The starting design, a 92-residue minibinder, rested its first helix and the beginning of its second against a largely helical face of its target, a DUF4253 domain-containing protein from Gammaproteobacteria.

Target: MNEFDIIKEKKTNGANYDLSSEDIINKLIDWNSKYGVSISHVDHNRFEISFTTLPDNLEALAQDIYSFCPDIIEQGYGCLDEMIEMFEESEQLIPDSIKEQIEGVDLNDDGYGLKVLQNVMSKDKKLVLWWD

Starting binder: NEMSEEEKEEEKMERLKPLLIFFLVQQAGLGHKKAQEIVEEVLGKESLAELKKEYGPDKDELADKLYSYFRKKVGLSEDDADQITRLIISNI

Predicted starting complex, target first:
Amino acid sequence: MNEFDIIKEKKTNGANYDLSSEDIINKLIDWNSKYGVSISHVDHNRFEISFTTLPDNLEALAQDIYSFCPDIIEQGYGCLDEMIEMFEESEQLIPDSIKEQIEGVDLNDDGYGLKVLQNVMSKDKKLVLWWD
Amino acid sequence: NEMSEEEKEEEKMERLKPLLIFFLVQQAGLGHKKAQEIVEEVLGKESLAELKKEYGPDKDELADKLYSYFRKKVGLSEDDADQITRLIISNI
């Protein structure tokens, strides 16, 4: 019995990216051997992942996560400039959580979403991975 | 010389939209594009006017419809569907 068998039970997949439940389990086994991981809130297209230990330099892991789960950048952390614009256009203060995510990040930098991902990981050691 | 009731309502909806998109993306874990589509479907000017006209005095029935939509059509968890429904009801 594998600690990631819940992925099979929930049939979690990223079919739009040709990722099967077995592909996800194999990735989780690999990350577990390197960092120690646990998962929770598992559904058909998403789960929360917690890392026990993170490398000092997060760039390679962030790129690995982006390659595995492009949507969290392309439709998430890479869209914060648009979200900030919505709050500014409605004359509302930007939520504190967004300010924390973008701390030290140049939003004019192409690919800034990877730096945001690193900020989030370094603070919480947790992520929600999801595929549309 | 003062904003009409219709203009006040429209301004209120424009302020609500970013809050709902933020919730769907940051808390419920949906993509930004999908969150925008959902919010426009629910709070689009004509869609909201129809909902308020049909269910306006009976917010419990409107809340039930919204909760069901977020649970069944969007696929949110019970807690997330409850929270976003309450956010909408308290602002309309």

Binder Pro18, Leu19, Ile21, Phe22 and Val25 covered a hydrophobic patch around target Met83, Met86 and Phe87, flanked by hydrogen bonds from binder Arg15, Gln26, His32 and Lys33. All structures and binding outcomes here were computed, not measured. Each variant was made from the parent sequence, the best binder up to that point.

## Variant 1: Pro18Lys+Lys34Ile

Binder Pro18 packed against target Met86 and Phe87, while Lys34 grazed target Asp132. With Pro18Lys+Lys34Ile introduced, predicted affinity fell sharply. No reliable pose emerged. A charge against the hydrophobic patch may have been costly, although neither mutation was tested alone.

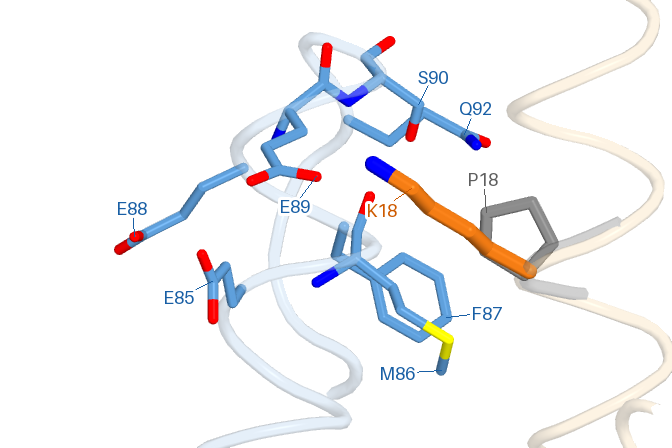
Pro18Lys overlaid on the parent pose near target Met86 and Phe87, with the old side chain gray, the new orange and target residues blue. In every panel, a dashed line is a polar contact in that particular model; a bond that most other predictions lack is treated as absent in the text.

## Variant 2: Gly29Tyr

Gly29, in a binder loop, barely reached target Trp130. With Gly29Tyr included, the binder was expected to underperform the parent sequence badly. It docked differently, with Tyr29 hydrogen-bonding to target Arg46 and Asp124 and packing on Val128. The original arrangement probably lacked room for a ring.

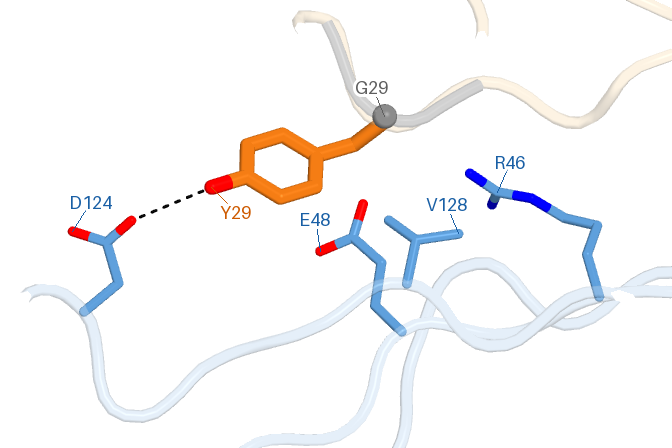
Gly29Tyr near target Arg46, Asp124 and Val128, with the parent overlaid on the new pose.

## Variant 3: Pro18Lys+Val25Thr

Binder Pro18 lay on target Met86 and Phe87, and Val25 on target Met83. The Pro18Lys+Val25Thr variant was predicted to be a far worse binder than its parent. Its placement was uncertain. Both mutations brought polarity to a nonpolar surface, and the recurrence of Lys18 cast suspicion on it without proving it responsible.

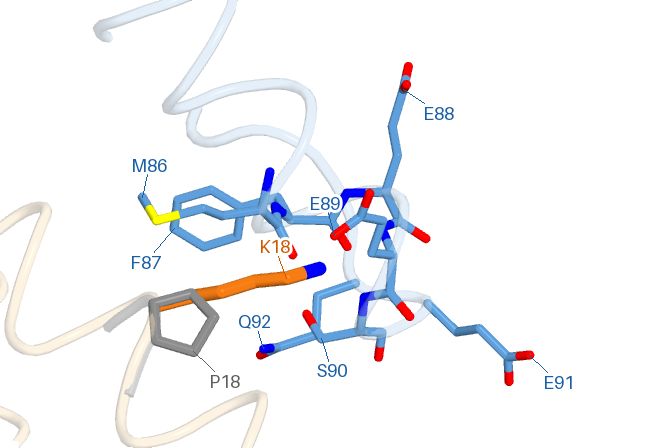
Pro18Lys near target Met86 and Phe87, overlaid on the parent pose.

## Variant 4: Gln26Met+Lys33Gln

Binder Gln26 hydrogen-bonded to target Gln101, and the backbone of Lys33 to target Gln75. Once Gln26Met+Lys33Gln was introduced, modelled binding became much looser. No dependable complex was found. Methionine could not reproduce the amide's hydrogen bond, but losing the lysine's charge may also have mattered.

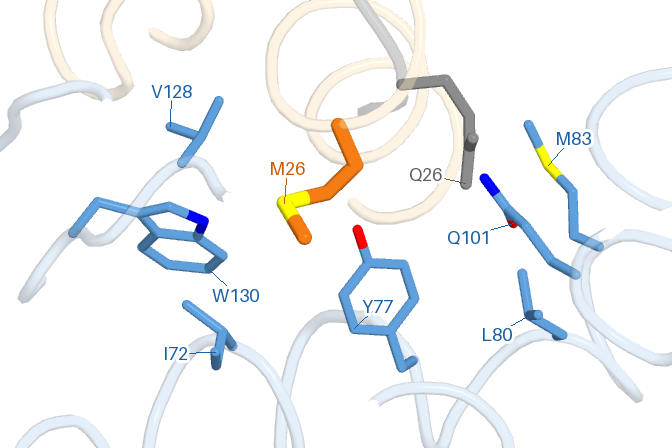
Gln26Met near target Leu80, Met83 and Gln101.

## Variant 5: Arg15Ala

Binder Arg15 hydrogen-bonded to the backbone of target Ser90, and both packed on target Gln92 and bonded to it through its own backbone. The prediction placed Arg15Ala below the parent sequence. Ala15 made no lasting contact and the pose changed, suggesting that the long, hydrogen-donating arginine had anchored this end of the helix.

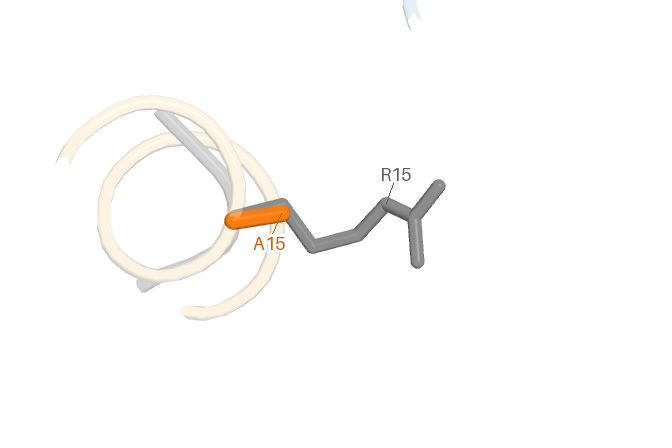
Arg15Ala with the parent overlaid on the new pose and no target residue close enough to draw.

## Variant 6: Leu30Val

Leu30, in the binder loop, brushed target Gln75 and Trp130. Taken on its own, Leu30Val appeared binding-neutral in the model. Val30 still grazed Trp130, while binder His32 gained packing on target Gln75, and Lys34 on target Asp132. This peripheral side chain apparently contributed little, and the parent was retained.

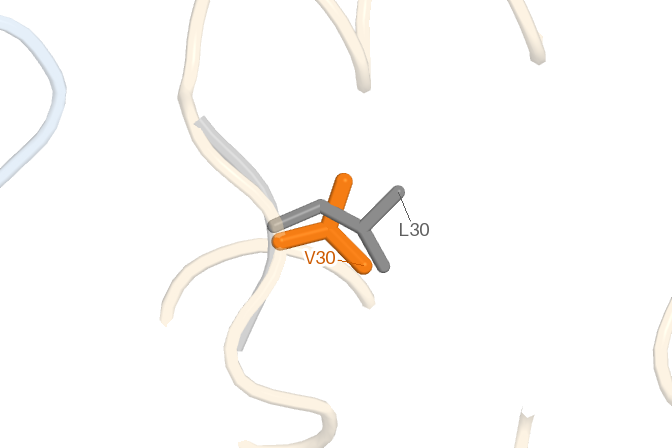
Leu30Val, with no target residue close enough to draw.

## Variant 7: Glu14Asp+Gly29Ile

Binder Glu14 and Gly29 only skimmed target Ser90 and Trp130, respectively. With Glu14Asp+Gly29Ile introduced, computed affinity dropped steeply. In a different pose, Asp14 had no stable contact, while Ile29 packed on target Arg46 and Val128 and bonded to Arg46 through its backbone. Bulk at position 29 was again a plausible cause, though not isolated here.

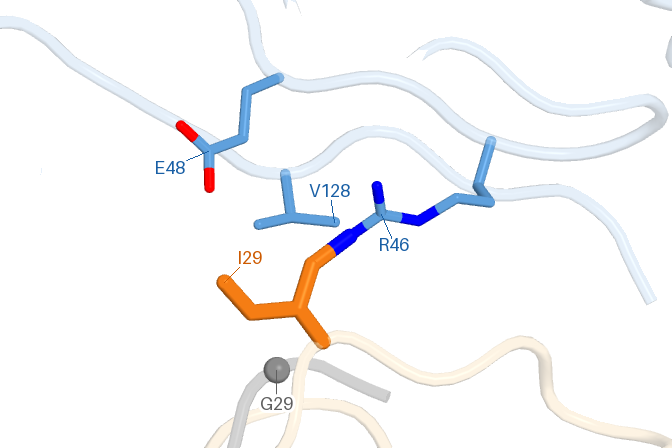
Gly29Ile near target Arg46 and Val128, with the parent overlaid on the new pose.

## Variant 8: Phe22His+Leu30Phe

Binder Phe22 nestled among target Met83, Phe87, Pro95 and Ile98, while Leu30 lightly touched target Gln75 and Trp130. Carrying Phe22His+Leu30Phe, the binder was expected to fall far short of its parent. It had no convincing pose. A polar imidazole may have suited the hydrophobic pocket poorly, or Phe30 may have crowded the loop.

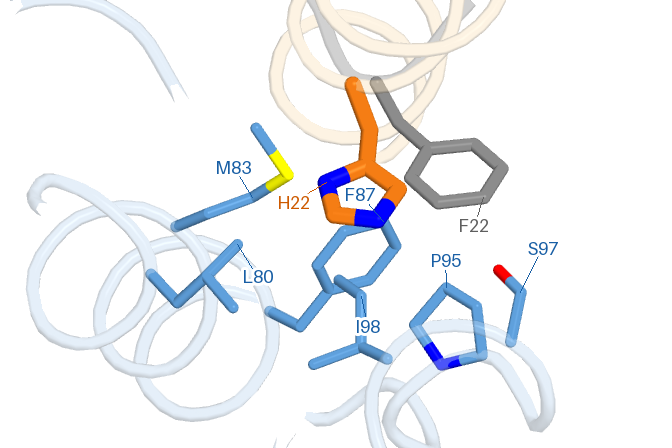
Phe22His near target Met83, Phe87, Pro95 and Ile98, overlaid on the parent pose.

## Variant 9: Pro18Thr+His32Phe

Binder Pro18 contacted target Met86 and Phe87; His32, in the second helix, packed on target Cys79 and shared a backbone hydrogen bond with Gln75. The Pro18Thr+His32Phe variant was predicted to be a better binder and became the parent sequence. Both positions kept their contacts, and Phe32 additionally reached target Glu82, Met83 and Met86. The nonpolar ring probably extended the buried surface, although replacing a helical proline may also have helped.

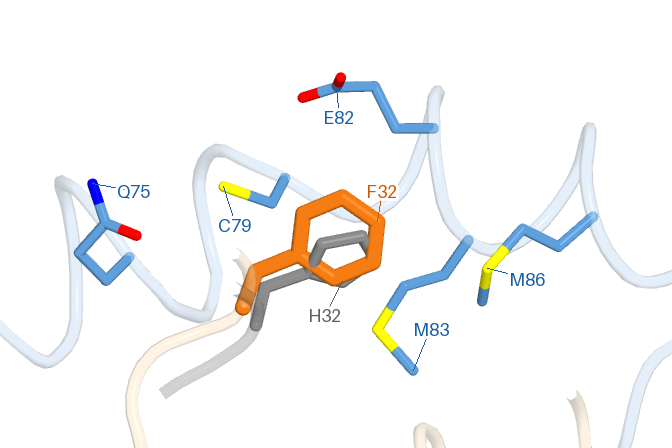
His32Phe beside target Gln75, Cys79, Glu82, Met83 and Met86.

## Variant 10: Gly29Tyr

In the new parent, binder Gly29 still grazed target Trp130. Once Gly29Tyr was introduced, modelled binding was much weaker. The binder shifted, with Tyr29 packing on target Val128 and its backbone bonding to Arg46. Binder Arg15 gained a salt bridge to target Glu89 but lost Gln92, and binder Thr18 left target Phe87. The new contacts apparently did not repay the displacement.

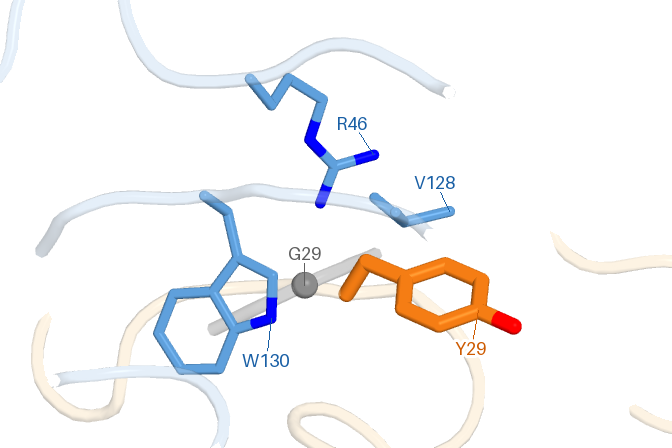
Gly29Tyr near target Arg46, Val128 and Trp130.

## Variant 11: Phe22Tyr+Ala28Leu

Binder Phe22 occupied the hydrophobic pocket, and the backbone of Ala28 bonded to target Arg46. The prediction put Phe22Tyr+Ala28Leu below the parent sequence. In a shifted pose, Leu28 kept that bond, but Tyr22 retained only target Met83. Either a hydroxyl that was hard to bury or the larger leucine could have moved the helix.

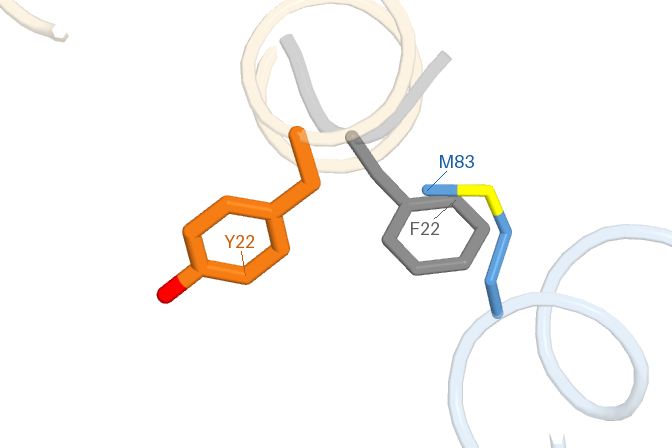
Phe22Tyr beside target Met83, with the parent overlaid on the new pose.

## Variant 12: Gln26Leu+Phe32Ile

Binder Gln26 bonded to target Gln101, while Phe32 spanned target Cys79, Glu82, Met83 and Met86. Taken together, Gln26Leu+Phe32Ile appeared to disfavor modelled binding strongly. The binder could not be placed reliably. Leucine forfeited a hydrogen bond and isoleucine lacked the ring's broad face, so either could have been responsible.

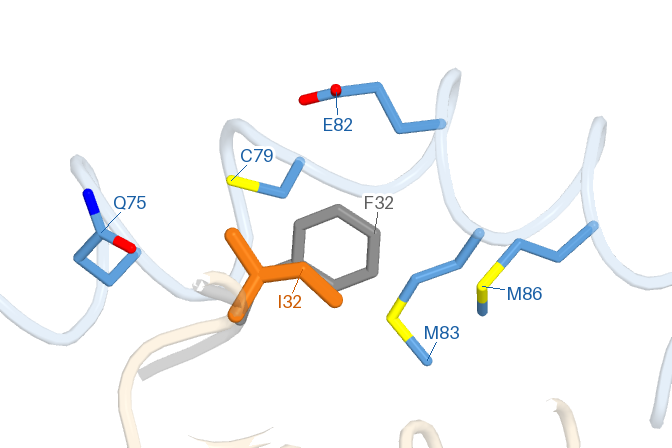
Phe32Ile near target Cys79, Glu82, Met83 and Met86, overlaid on the parent pose.

## Variant 13: Thr18Leu+Phe22Arg

Binder Thr18 lay on target Met86 and Phe87, next to Phe22 in its pocket. With Thr18Leu+Phe22Arg introduced, predicted affinity held roughly steady, and the parent was kept. The pose was different, however: Leu18 grazed target Gln75, while Arg22 packed on it and formed a salt bridge with target Glu82. This suggested an alternative way of docking, rather than a pocket tolerant of charge.

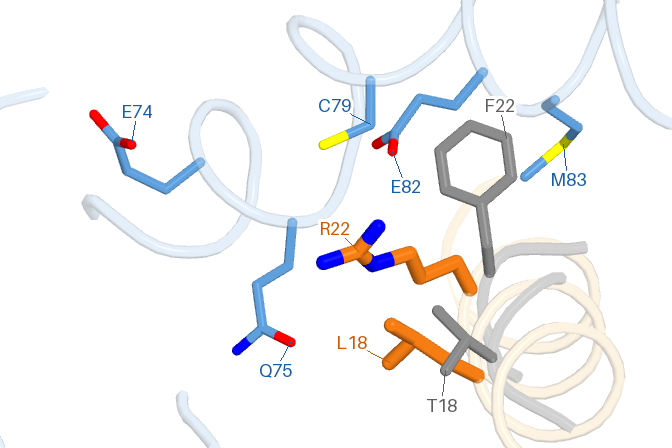
Phe22Arg and Thr18Leu near target Gln75 and Glu82, with the parent overlaid on the new pose.

## Variant 14: Lys33Glu

Binder Lys33 bonded to target Gln75 through its backbone. With Lys33Glu included, the binder was expected to trail its parent by a wide margin. It adopted another pose, with Glu33 hydrogen-bonded to target His44. The original backbone contact did not explain this, but losing a positive charge near an acidic target might.

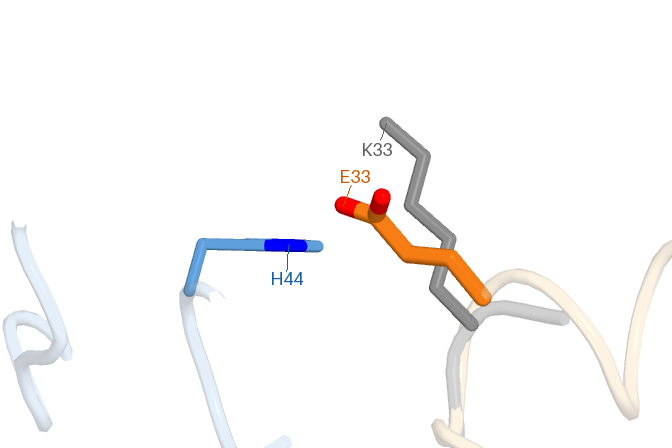
Lys33Glu beside target His44, with the parent overlaid on the new pose.

## Variant 15: Glu11Leu

Glu11, early in the binder's first helix, had no persistent target contact. The Glu11Leu variant was predicted to bind better and was carried forward. Leu11 packed on target Ser90, and binder Arg15 gained a hydrogen bond to the backbone of target Glu91. Leucine probably added packing while removing repulsion from target Glu89 and Glu91.

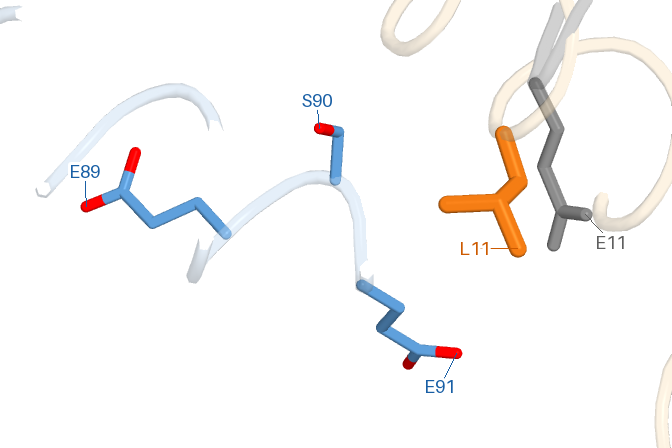
Glu11Leu near target Glu89, Ser90 and Glu91.

## Variant 16: Leu19Asn+Gln26Phe

Binder Leu19 packed on target Phe87 and Gln92, and Gln26 bonded to target Gln101. Once Leu19Asn+Gln26Phe was introduced, modelled binding tightened, and both mutations were kept. Asn19 hydrogen-bonded to target Gln92, which lost its bond to the backbone of binder Arg15. Phe26 packed among target Leu80, Met83, Ser97, Ile98 and Gln101. Its broad ring may have repaid the lost Gln101 bond better than methionine or leucine could, though each had been tested with a different partner mutation.

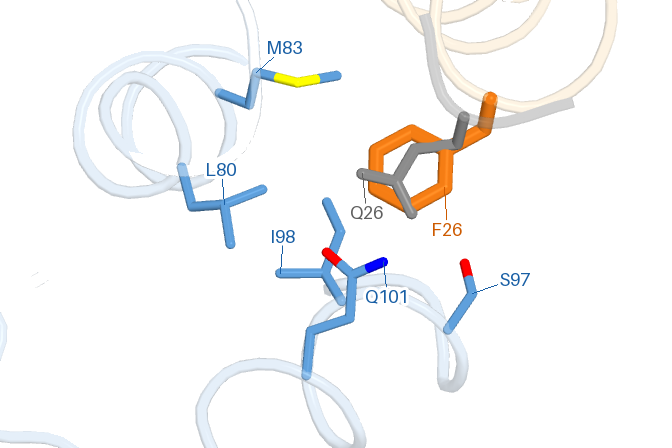
Gln26Phe among target Leu80, Met83, Ser97, Ile98 and Gln101.

## The final design and the target's preferences

The best design combined Glu11Leu+Pro18Thr+Leu19Asn+Gln26Phe+His32Phe. It had a confidently modelled interface and was predicted to bind far better than the starting design.

Final binder: NEMSEEEKEELKMERLKTNLIFFLVFQAGLGFKKAQEIVEEVLGKESLAELKKEYGPDKDELADKLYSYFRKKVGLSEDDADQITRLIISNI

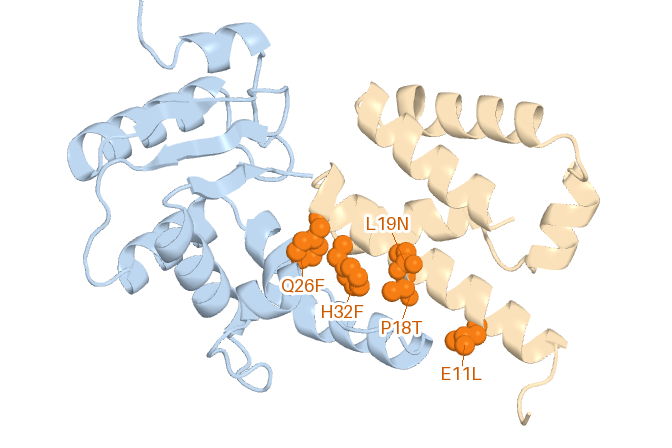
The final complex, with the target pale blue, the binder pale orange and side chains changed from the start as orange spheres.

The predictions favored phenylalanines at binder positions 22, 26 and 32, clustered around target Met83, with Thr18, Ile21 and Val25 completing the cover over the hydrophobic patch. At the target's Ser90–Gln92 edge, they favored a nonpolar Leu11 and the hydrogen-bonding side chains of Arg15 and Asn19. The choices at 18, 19, 26 and 32 rested on paired mutations, so their individual contributions remained uncertain.

The predictions also favored keeping Gly29 small and Lys33 positive. They argued against bulk at 29, an acid at 33 and shortening Arg15 and, less conclusively, against lysine at 18 or a more polar ring at 22.